Q: The target is NAD(P)H-dependent oxidoreductase subunit E from unclassified Bacillota.

Target sequence: MSRIDLNPQEPRYLALREYTALRMDRQSQEALVYFLKQTQEIFGLVPVFAQVDASEMCDFDMKIIKALIMRFPSLQGESVTRIVKVCVGDRCKGRGSLKVLSAISESLGIGVNQISTDGKYFLKTQKCFGHCREGINVLVDSQMNHQVTLAMVDDICKKVK

Starting nanobody: QVQLQESGGGLVQAGGSLRLSCTASGRTSGILMLGWFRQAPGKDREFVAAIIYALGMTDNAGSVKGRFTISRDNAKNTVYLQMNSLKPEDTAVYYCAALAFSSSSPYKIQVYWGQGTQVTVSS

A model of the two together, with the target as the first chain:
Amino acid sequence: MSRIDLNPQEPRYLALREYTALRMDRQSQEALVYFLKQTQEIFGLVPVFAQVDASEMCDFDMKIIKALIMRFPSLQGESVTRIVKVCVGDRCKGRGSLKVLSAISESLGIGVNQISTDGKYFLKTQKCFGHCREGINVLVDSQMNHQVTLAMVDDICKKVK
Amino acid sequence: QVQLQESGGGLVQAGGSLRLSCTASGRTSGILMLGWFRQAPGKDREFVAAIIYALGMTDNAGSVKGRFTISRDNAKNTVYLQMNSLKPEDTAVYYCAALAFSSSSPYKIQVYWGQGTQVTVSS
């Protein structure tokens, strides 16, 4: 799948940004979350230039914008190169997904909901990917890994790093 | 370079309905959004609803969700605000707004405003 170029002059983005600024002059956090979600629809992730625009519109430090993006399950920021999601739904837990999660966390050197010190990757969990019958699931960005075993963890984490 | 004309305002009893319209003219080919804002006396202007053509979507302020509906004609030069279950707090001057590309720069977007139409909701 080809990604739309991360171009700050993309007409859909320009319209979104100016609309958000017009709407947000009343300090609506709703409009900020909306902006971040719609930016992701346009580009596939929230580019750094869009994070900067959000920071300027709200007069918030970039650290706050990045923290907000990391807290929402559906958002992905550009400066985080990889997002790793491990299934922790009941069926996956029964097959040992928490042990896989621990192994991935150890291999990446970060805990759940943490970004790596170099800013390249982020680890989170999700209760259901809709593929529970296909074993333990680990999603690396848009690539789903099915039937994940402890033996596969190092290879998966090499793709992350 | 974009002119906006509102119509449909007036006096209505609480619980009633009004339909506002906004027609764009002039350089309409570059319009990216048409929408509605309102300003009550002594208050700041606030967002009501918009159709964002560039994104193929609509948006409504939480305060009017479920009561107001924005729509457009097929040519996208006219938008309508259907206002149902009106309350005295909806009393305001309603302004049509447009976002459109500048004629002088394809990457610069300008905001255009109509003259406003008064909506008064009596108890």

A: All the structures and binding outcomes discussed here are computed predictions, not measurements.

Q: Numbering each chain sequentially, what do the binder mutations M57L and Y107L do in the first step?

A: They are expected to enhance affinity, and this variant becomes the parent sequence. In CDR2, M57 rests against target Y34 and Q38, whereas leucine keeps only Q38. In CDR3, Y107 meets target Q9 and L14, whereas leucine finds no steady partner. These lost contacts do not explain the gain.

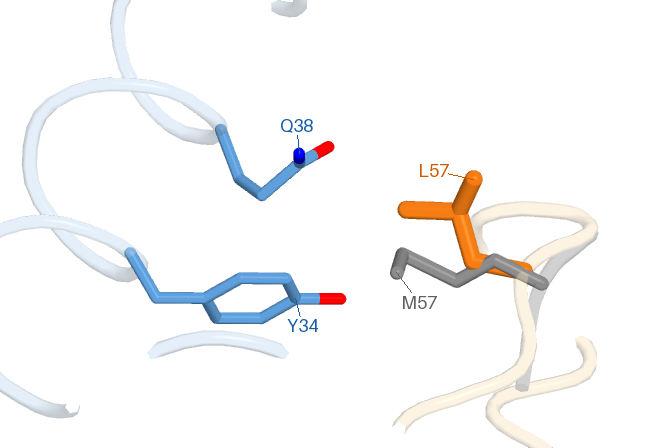
M57L beside target Y34 and Q38, with the old side chain gray, the new one orange and target residues blue. These views use one predicted model apiece and draw its polar contacts as dashes; only those that persist from model to model count as bonds in the text.

Q: What happens with A50E and V111S?

A: Predicted binding is much weaker, with no reliable bound pose. In the parent, A50 sits against target Y19 and V111 against target L22. Glutamate may force bulk and charge against the aromatic ring, while serine offers the leucine less nonpolar surface.

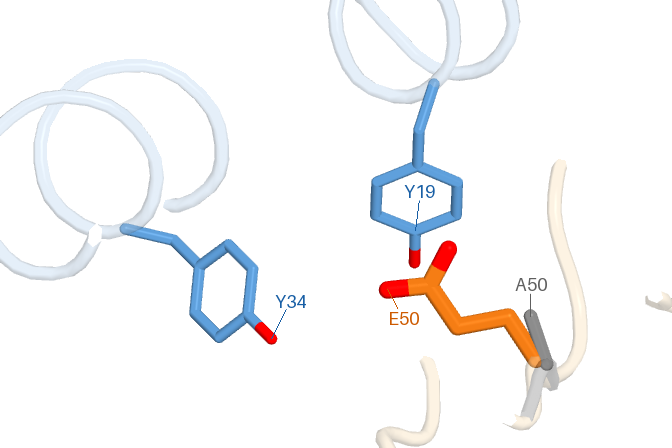
A50E overlaid on the parent's pose, with target Y19 and Y34.

Q: And L57T with V111K?

A: Predicted binding is essentially unchanged, so the parent sequence stays. Where L57 leans on target Q38, threonine only grazes Y34 and Q38, though binder L55 picks up a contact with Q38. K111 still meets target L22, plausibly because lysine's hydrocarbon stem can stand in for valine.

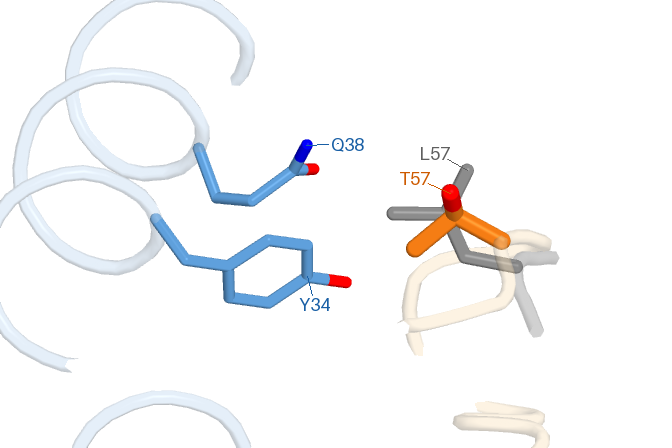
L57T near target Y34 and Q38.

Q: How do L57H and D59F fare?

A: They are predicted to diminish binding sharply, and the nanobody cannot be placed with confidence. Binder D59 hydrogen-bonds to target Y19, lies against Y19 and Y34, and forms a salt bridge with R23. Phenylalanine can make neither polar link, a likely cost, although histidine replacing leucine beside target Q38 may contribute.

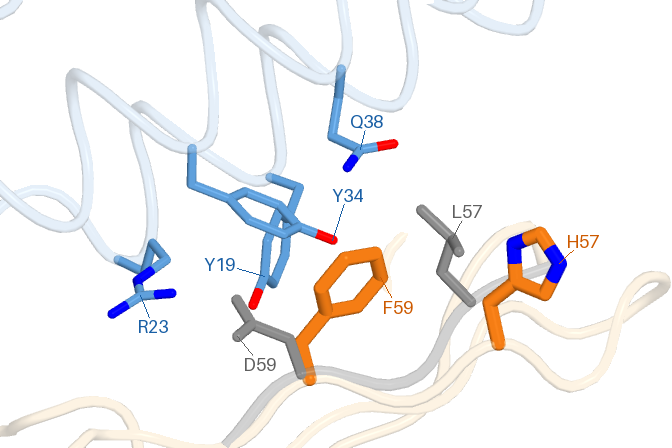
D59F and L57H overlaid on the parent's pose, with target Y19, R23, Y34 and Q38.

Q: What about I52M, L55D and L99M together?

A: This step is computed to be highly unfavorable, leaving no dependable pose. In the parent, I52 touches target Y19, L55 nestles among target R12, L16 and I42, and L99 spans target E18, Y19 and L22. Aspartate seems ill suited to the largely nonpolar surroundings of L55, but its effect cannot be separated from those of the methionines.

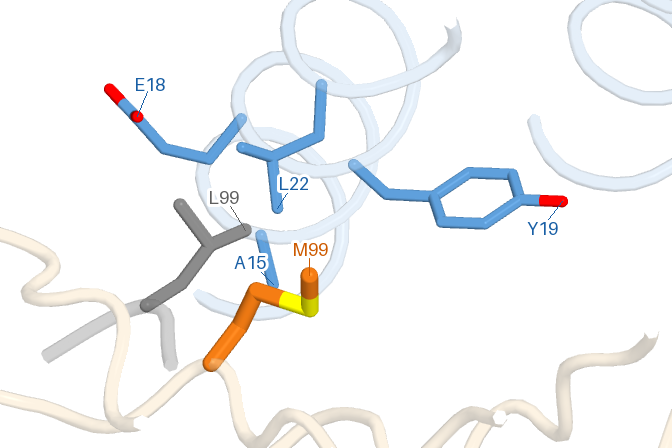
L99M with target A15, E18, Y19 and L22.

Q: What comes of L57S and F101Y?

A: Predicted binding is improved, and both mutations enter the parent sequence. L57 merely rests on target Q38, but serine hydrogen-bonds to both Y34 and Q38. Y101 brushes target P11, where phenylalanine has no stable contact. Binder I52 also gains target Y34, and binder L55 gains Q38. A small hydroxyl side chain may suit this polar spot. Threonine does not make the same bonds, perhaps because of its branching, though serine cannot take sole credit for the result.

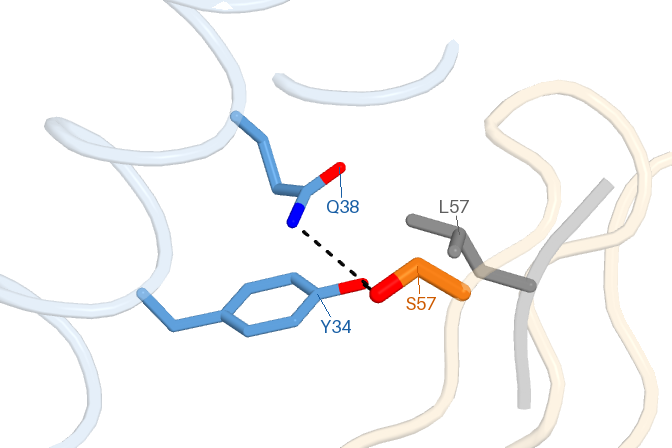
L57S beside target Y34 and Q38.

Q: On that parent, what do D59R and L99M do?

A: They are expected to reduce affinity greatly, and no trustworthy pose emerges. Arginine replaces the negative partner of target R23 with a positive charge, probably trading attraction for repulsion and disturbing the hydrogen bond to target Y19. L99M also alters the side chain covering target E18, Y19 and L22.

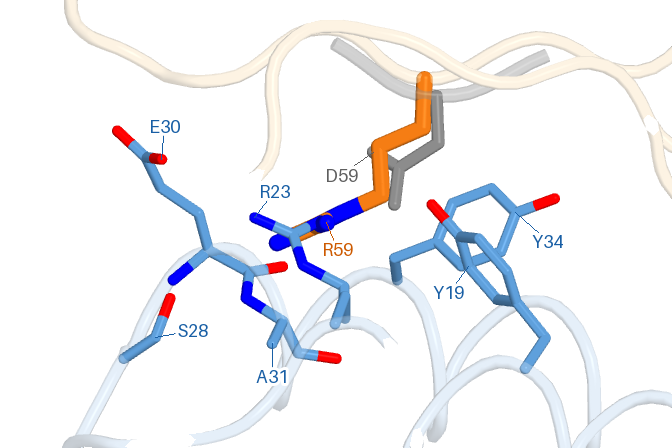
D59R overlaid on the parent's pose, with target residues including Y19, R23, E30 and Y34.

Q: How about L99W with Y101F?

A: Predicted binding is severely reduced, and the binding geometry becomes uncertain. Y101 only skims target P11, and phenylalanine is present in the earlier parents, so suspicion falls mainly on L99W. Tryptophan may be too large for leucine's place against target E18, Y19 and L22.

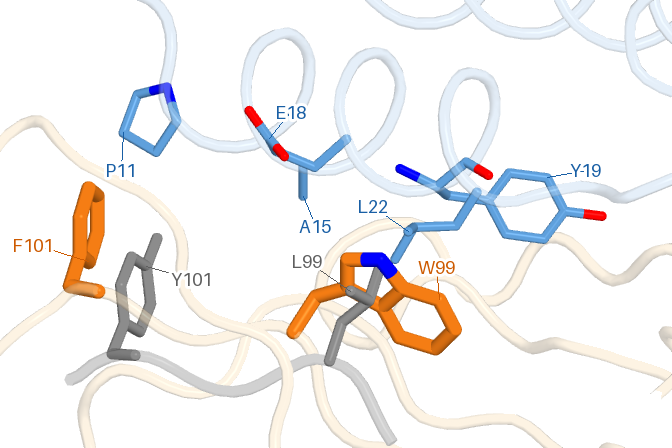
L99W and Y101F with target P11, A15, E18, Y19 and L22.

Q: What if A54R is paired with L99M?

A: The pair is computed to be strongly unfavorable. R54 settles against target R12, where alanine lightly touches R12 and A15. M99 retains leucine's partners and adds target A15, while binder F37 loses target R23. The contacts do not readily explain so large a drop. Repulsion between the arginines and the cost of ordering a flexible methionine are both possibilities.

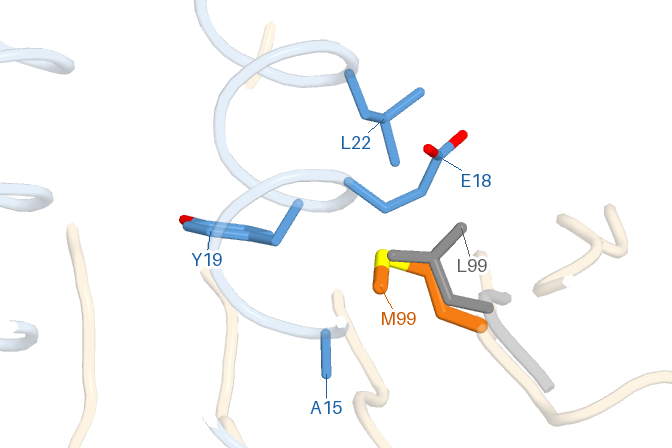
L99M alongside target A15, E18, Y19 and L22.

Q: Where do L55H and I109P lead?

A: To far weaker predicted binding, without a credible pose. The parent's L55 fits among target R12, L16, Q38 and I42, and a polar, flat histidine may fill that site poorly. Proline removes the isoleucine lying against target E18 and could also reshape CDR3 by restricting its backbone.

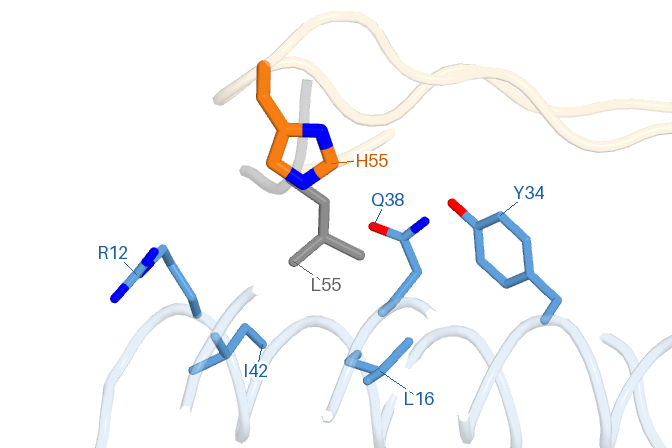
L55H overlaid on the parent's pose, with target R12, L16, Y34, Q38 and I42.

Q: And the step with A54I and D59S?

A: It is predicted to diminish binding substantially, leaving the placement unresolved. Serine lacks the charge that D59 pairs with target R23 and may be too short to reach target Y19. Isoleucine adds branched bulk where A54 just reaches target R12 and A15, so crowding could matter too.

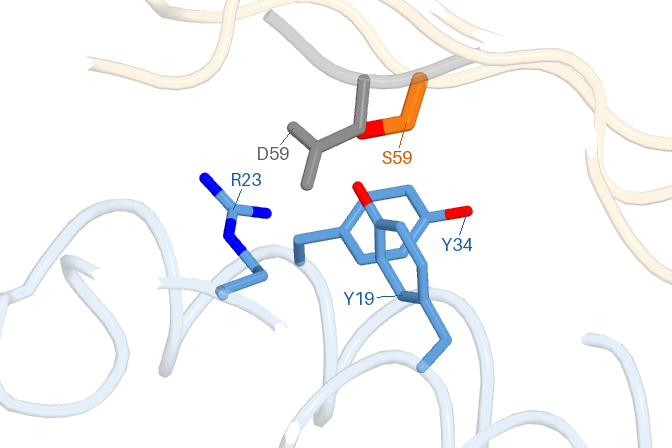
D59S near target Y19, R23 and Y34.

Q: What is the result of L55F and L99I?

A: Predicted binding is greatly reduced, and no convincing complex forms in the model. Both side chains remain hydrophobic, which suggests that shape matters. Phenylalanine puts a rigid ring in leucine's site among target R12, L16, Q38 and I42, while isoleucine moves the branch point beside target E18, Y19 and L22. Either could spoil the fit.

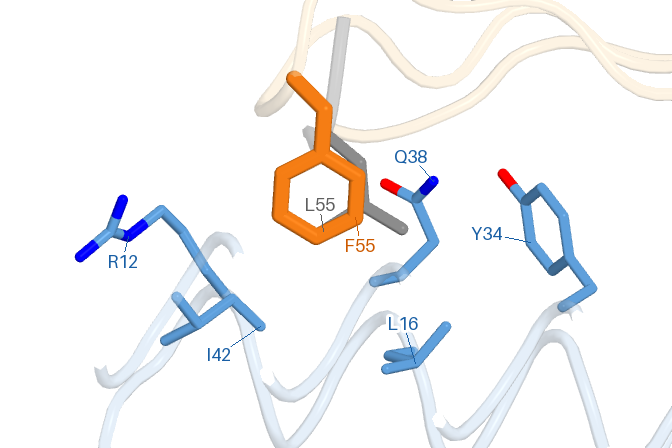
L55F with target R12, L16, Y34, Q38 and I42.

Q: How do L32I and I52M compare with the parent sequence?

A: They are expected to reduce affinity steeply, with no reliable pose to inspect. L32 in CDR1 has only a glancing contact with target A15, whereas I52 lies against target Y19 and Y34. Methionine may support those rings less well, or isoleucine may shift CDR1, but the contacts leave the cause open.

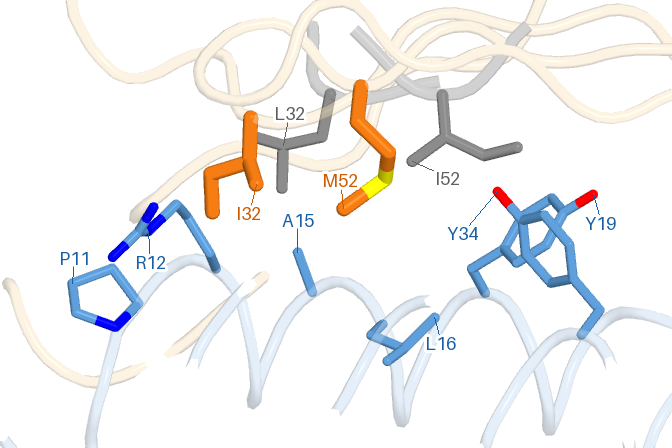
I52M and L32I with target residues including A15, L16, Y19 and Y34.

Q: What do L32A, I52L and T58I do together?

A: They are predicted to boost binding, and all three are carried into the parent sequence. L52 keeps target Y19 and Y34 and adds L16. Like their predecessors, A32 only grazes target A15 and I58 target Y34. Elsewhere, binder Y101 now rests on target P11 and hydrogen-bonds to its backbone, and binder L107 reaches target Q9. Leucine's shape may fill the space at 52 better, but no mutation here is tested alone.

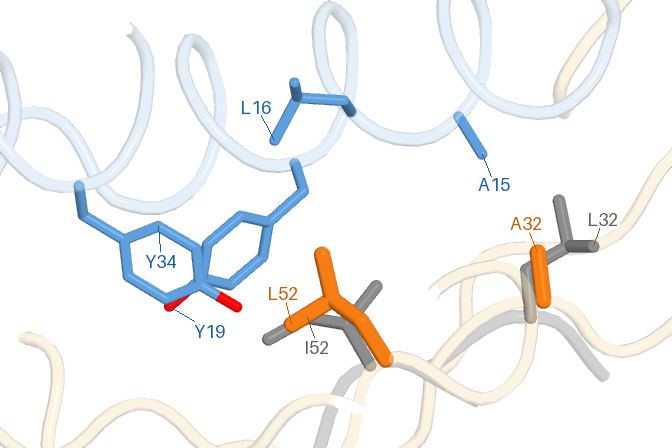
I52L and L32A with target A15, L16, Y19 and Y34.

Q: What follows from L34M and S104G?

A: Predicted binding is about the same, and neither mutation is kept. Neither binder position has a steady target partner before or after. Binder L107 trades target Q9 for P11, and binder L99 loses target L22, with little apparent net effect.

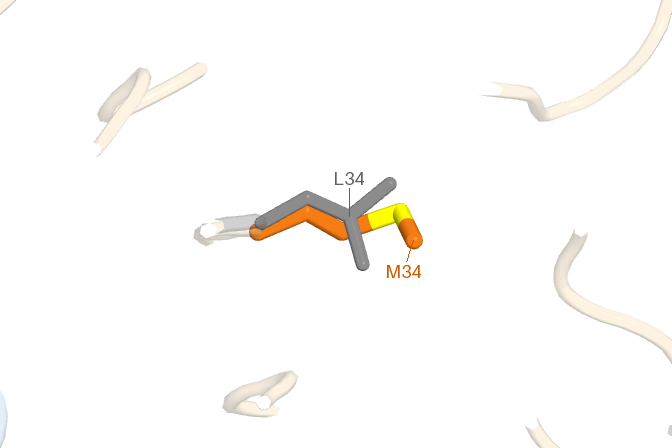
The binder's L34M, with no target residue close enough to be drawn.

Q: What about L34M with Q110E and V111K?

A: The combination is computed to be roughly neutral, so the parent sequence stands. Binder positions 34 and 110 make no lasting target contact in either form. Lysine at 111 touches target L22 more lightly than valine does, again suggesting some latitude there.

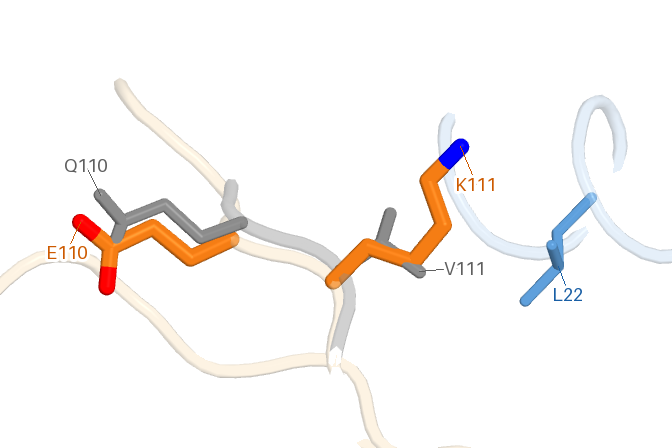
V111K and Q110E with target L22.

Q: How does L52Y with D59Y turn out?

A: Predicted binding is far weaker, and the pose is no longer dependable. Tyrosine at 52 may overfill leucine's space among target L16, Y19 and Y34. At 59 it removes the charge that pairs with target R23 and brings another large ring toward the same target tyrosines.

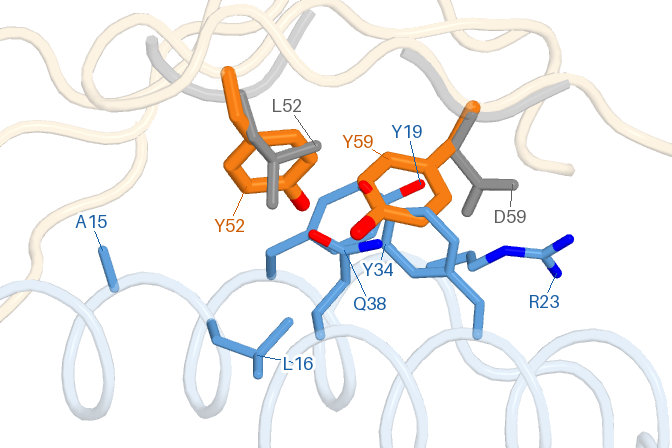
L52Y and D59Y overlaid on the parent's pose, with target residues including L16, Y19, R23 and Y34.

Q: Which design is best overall?

A: The one carrying L32A, I52L, M57S, T58I, F101Y and Y107L. Its predicted binding is much stronger than the starting nanobody's, though confidence in the modelled interface is only moderate.

Its sequence is: QVQLQESGGGLVQAGGSLRLSCTASGRTSGIAMLGWFRQAPGKDREFVAAILYALGSIDNAGSVKGRFTISRDNAKNTVYLQMNSLKPEDTAVYYCAALAYSSSSPLKIQVYWGQGTQVTVSS

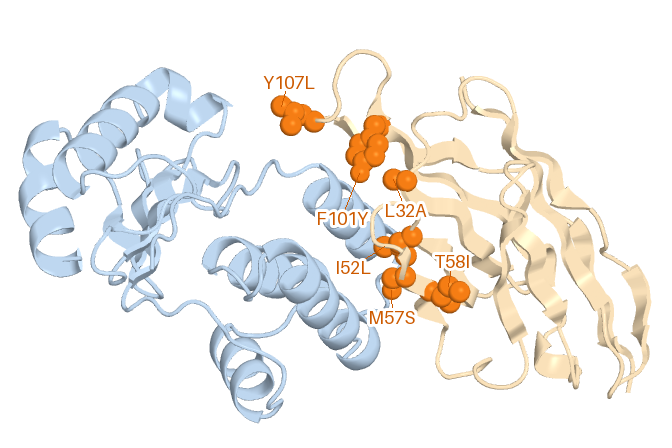
The whole final complex, with the target pale blue, the binder pale orange and side chains that differ from the start as orange spheres.

Q: What does this target want from a binder?

A: The predictions favor closely fitted nonpolar cover for the target's helical surface around Y19 and L22. Binder M33, F47, A50, L52 and L99 surround target Y19, while binder F37, L99, V111 and W113 cover target L22. Binder L55 fills the site among target R12, L16, Q38 and I42, and binder I109 lies along target L14, A15 and E18. Leucine is the favored shape at 52, 55 and 99, with small alanines at 50 and 54.

They also favor well-placed polar groups: aspartate at 59 for target Y19 and R23, serine at 57 for target Y34 and Q38, and tyrosine at 101 for the backbone of target P11.

They disfavor variants that replace D59, L55 or L99, add charge or bulk at 50 or 54, put methionine or tyrosine at 52, or put proline at 109. Since those mutations all come in combinations, each individual warning is an inference. Binder positions 34, 104 and 110 appear more forgiving, and 111 accepts lysine with little change in predicted binding.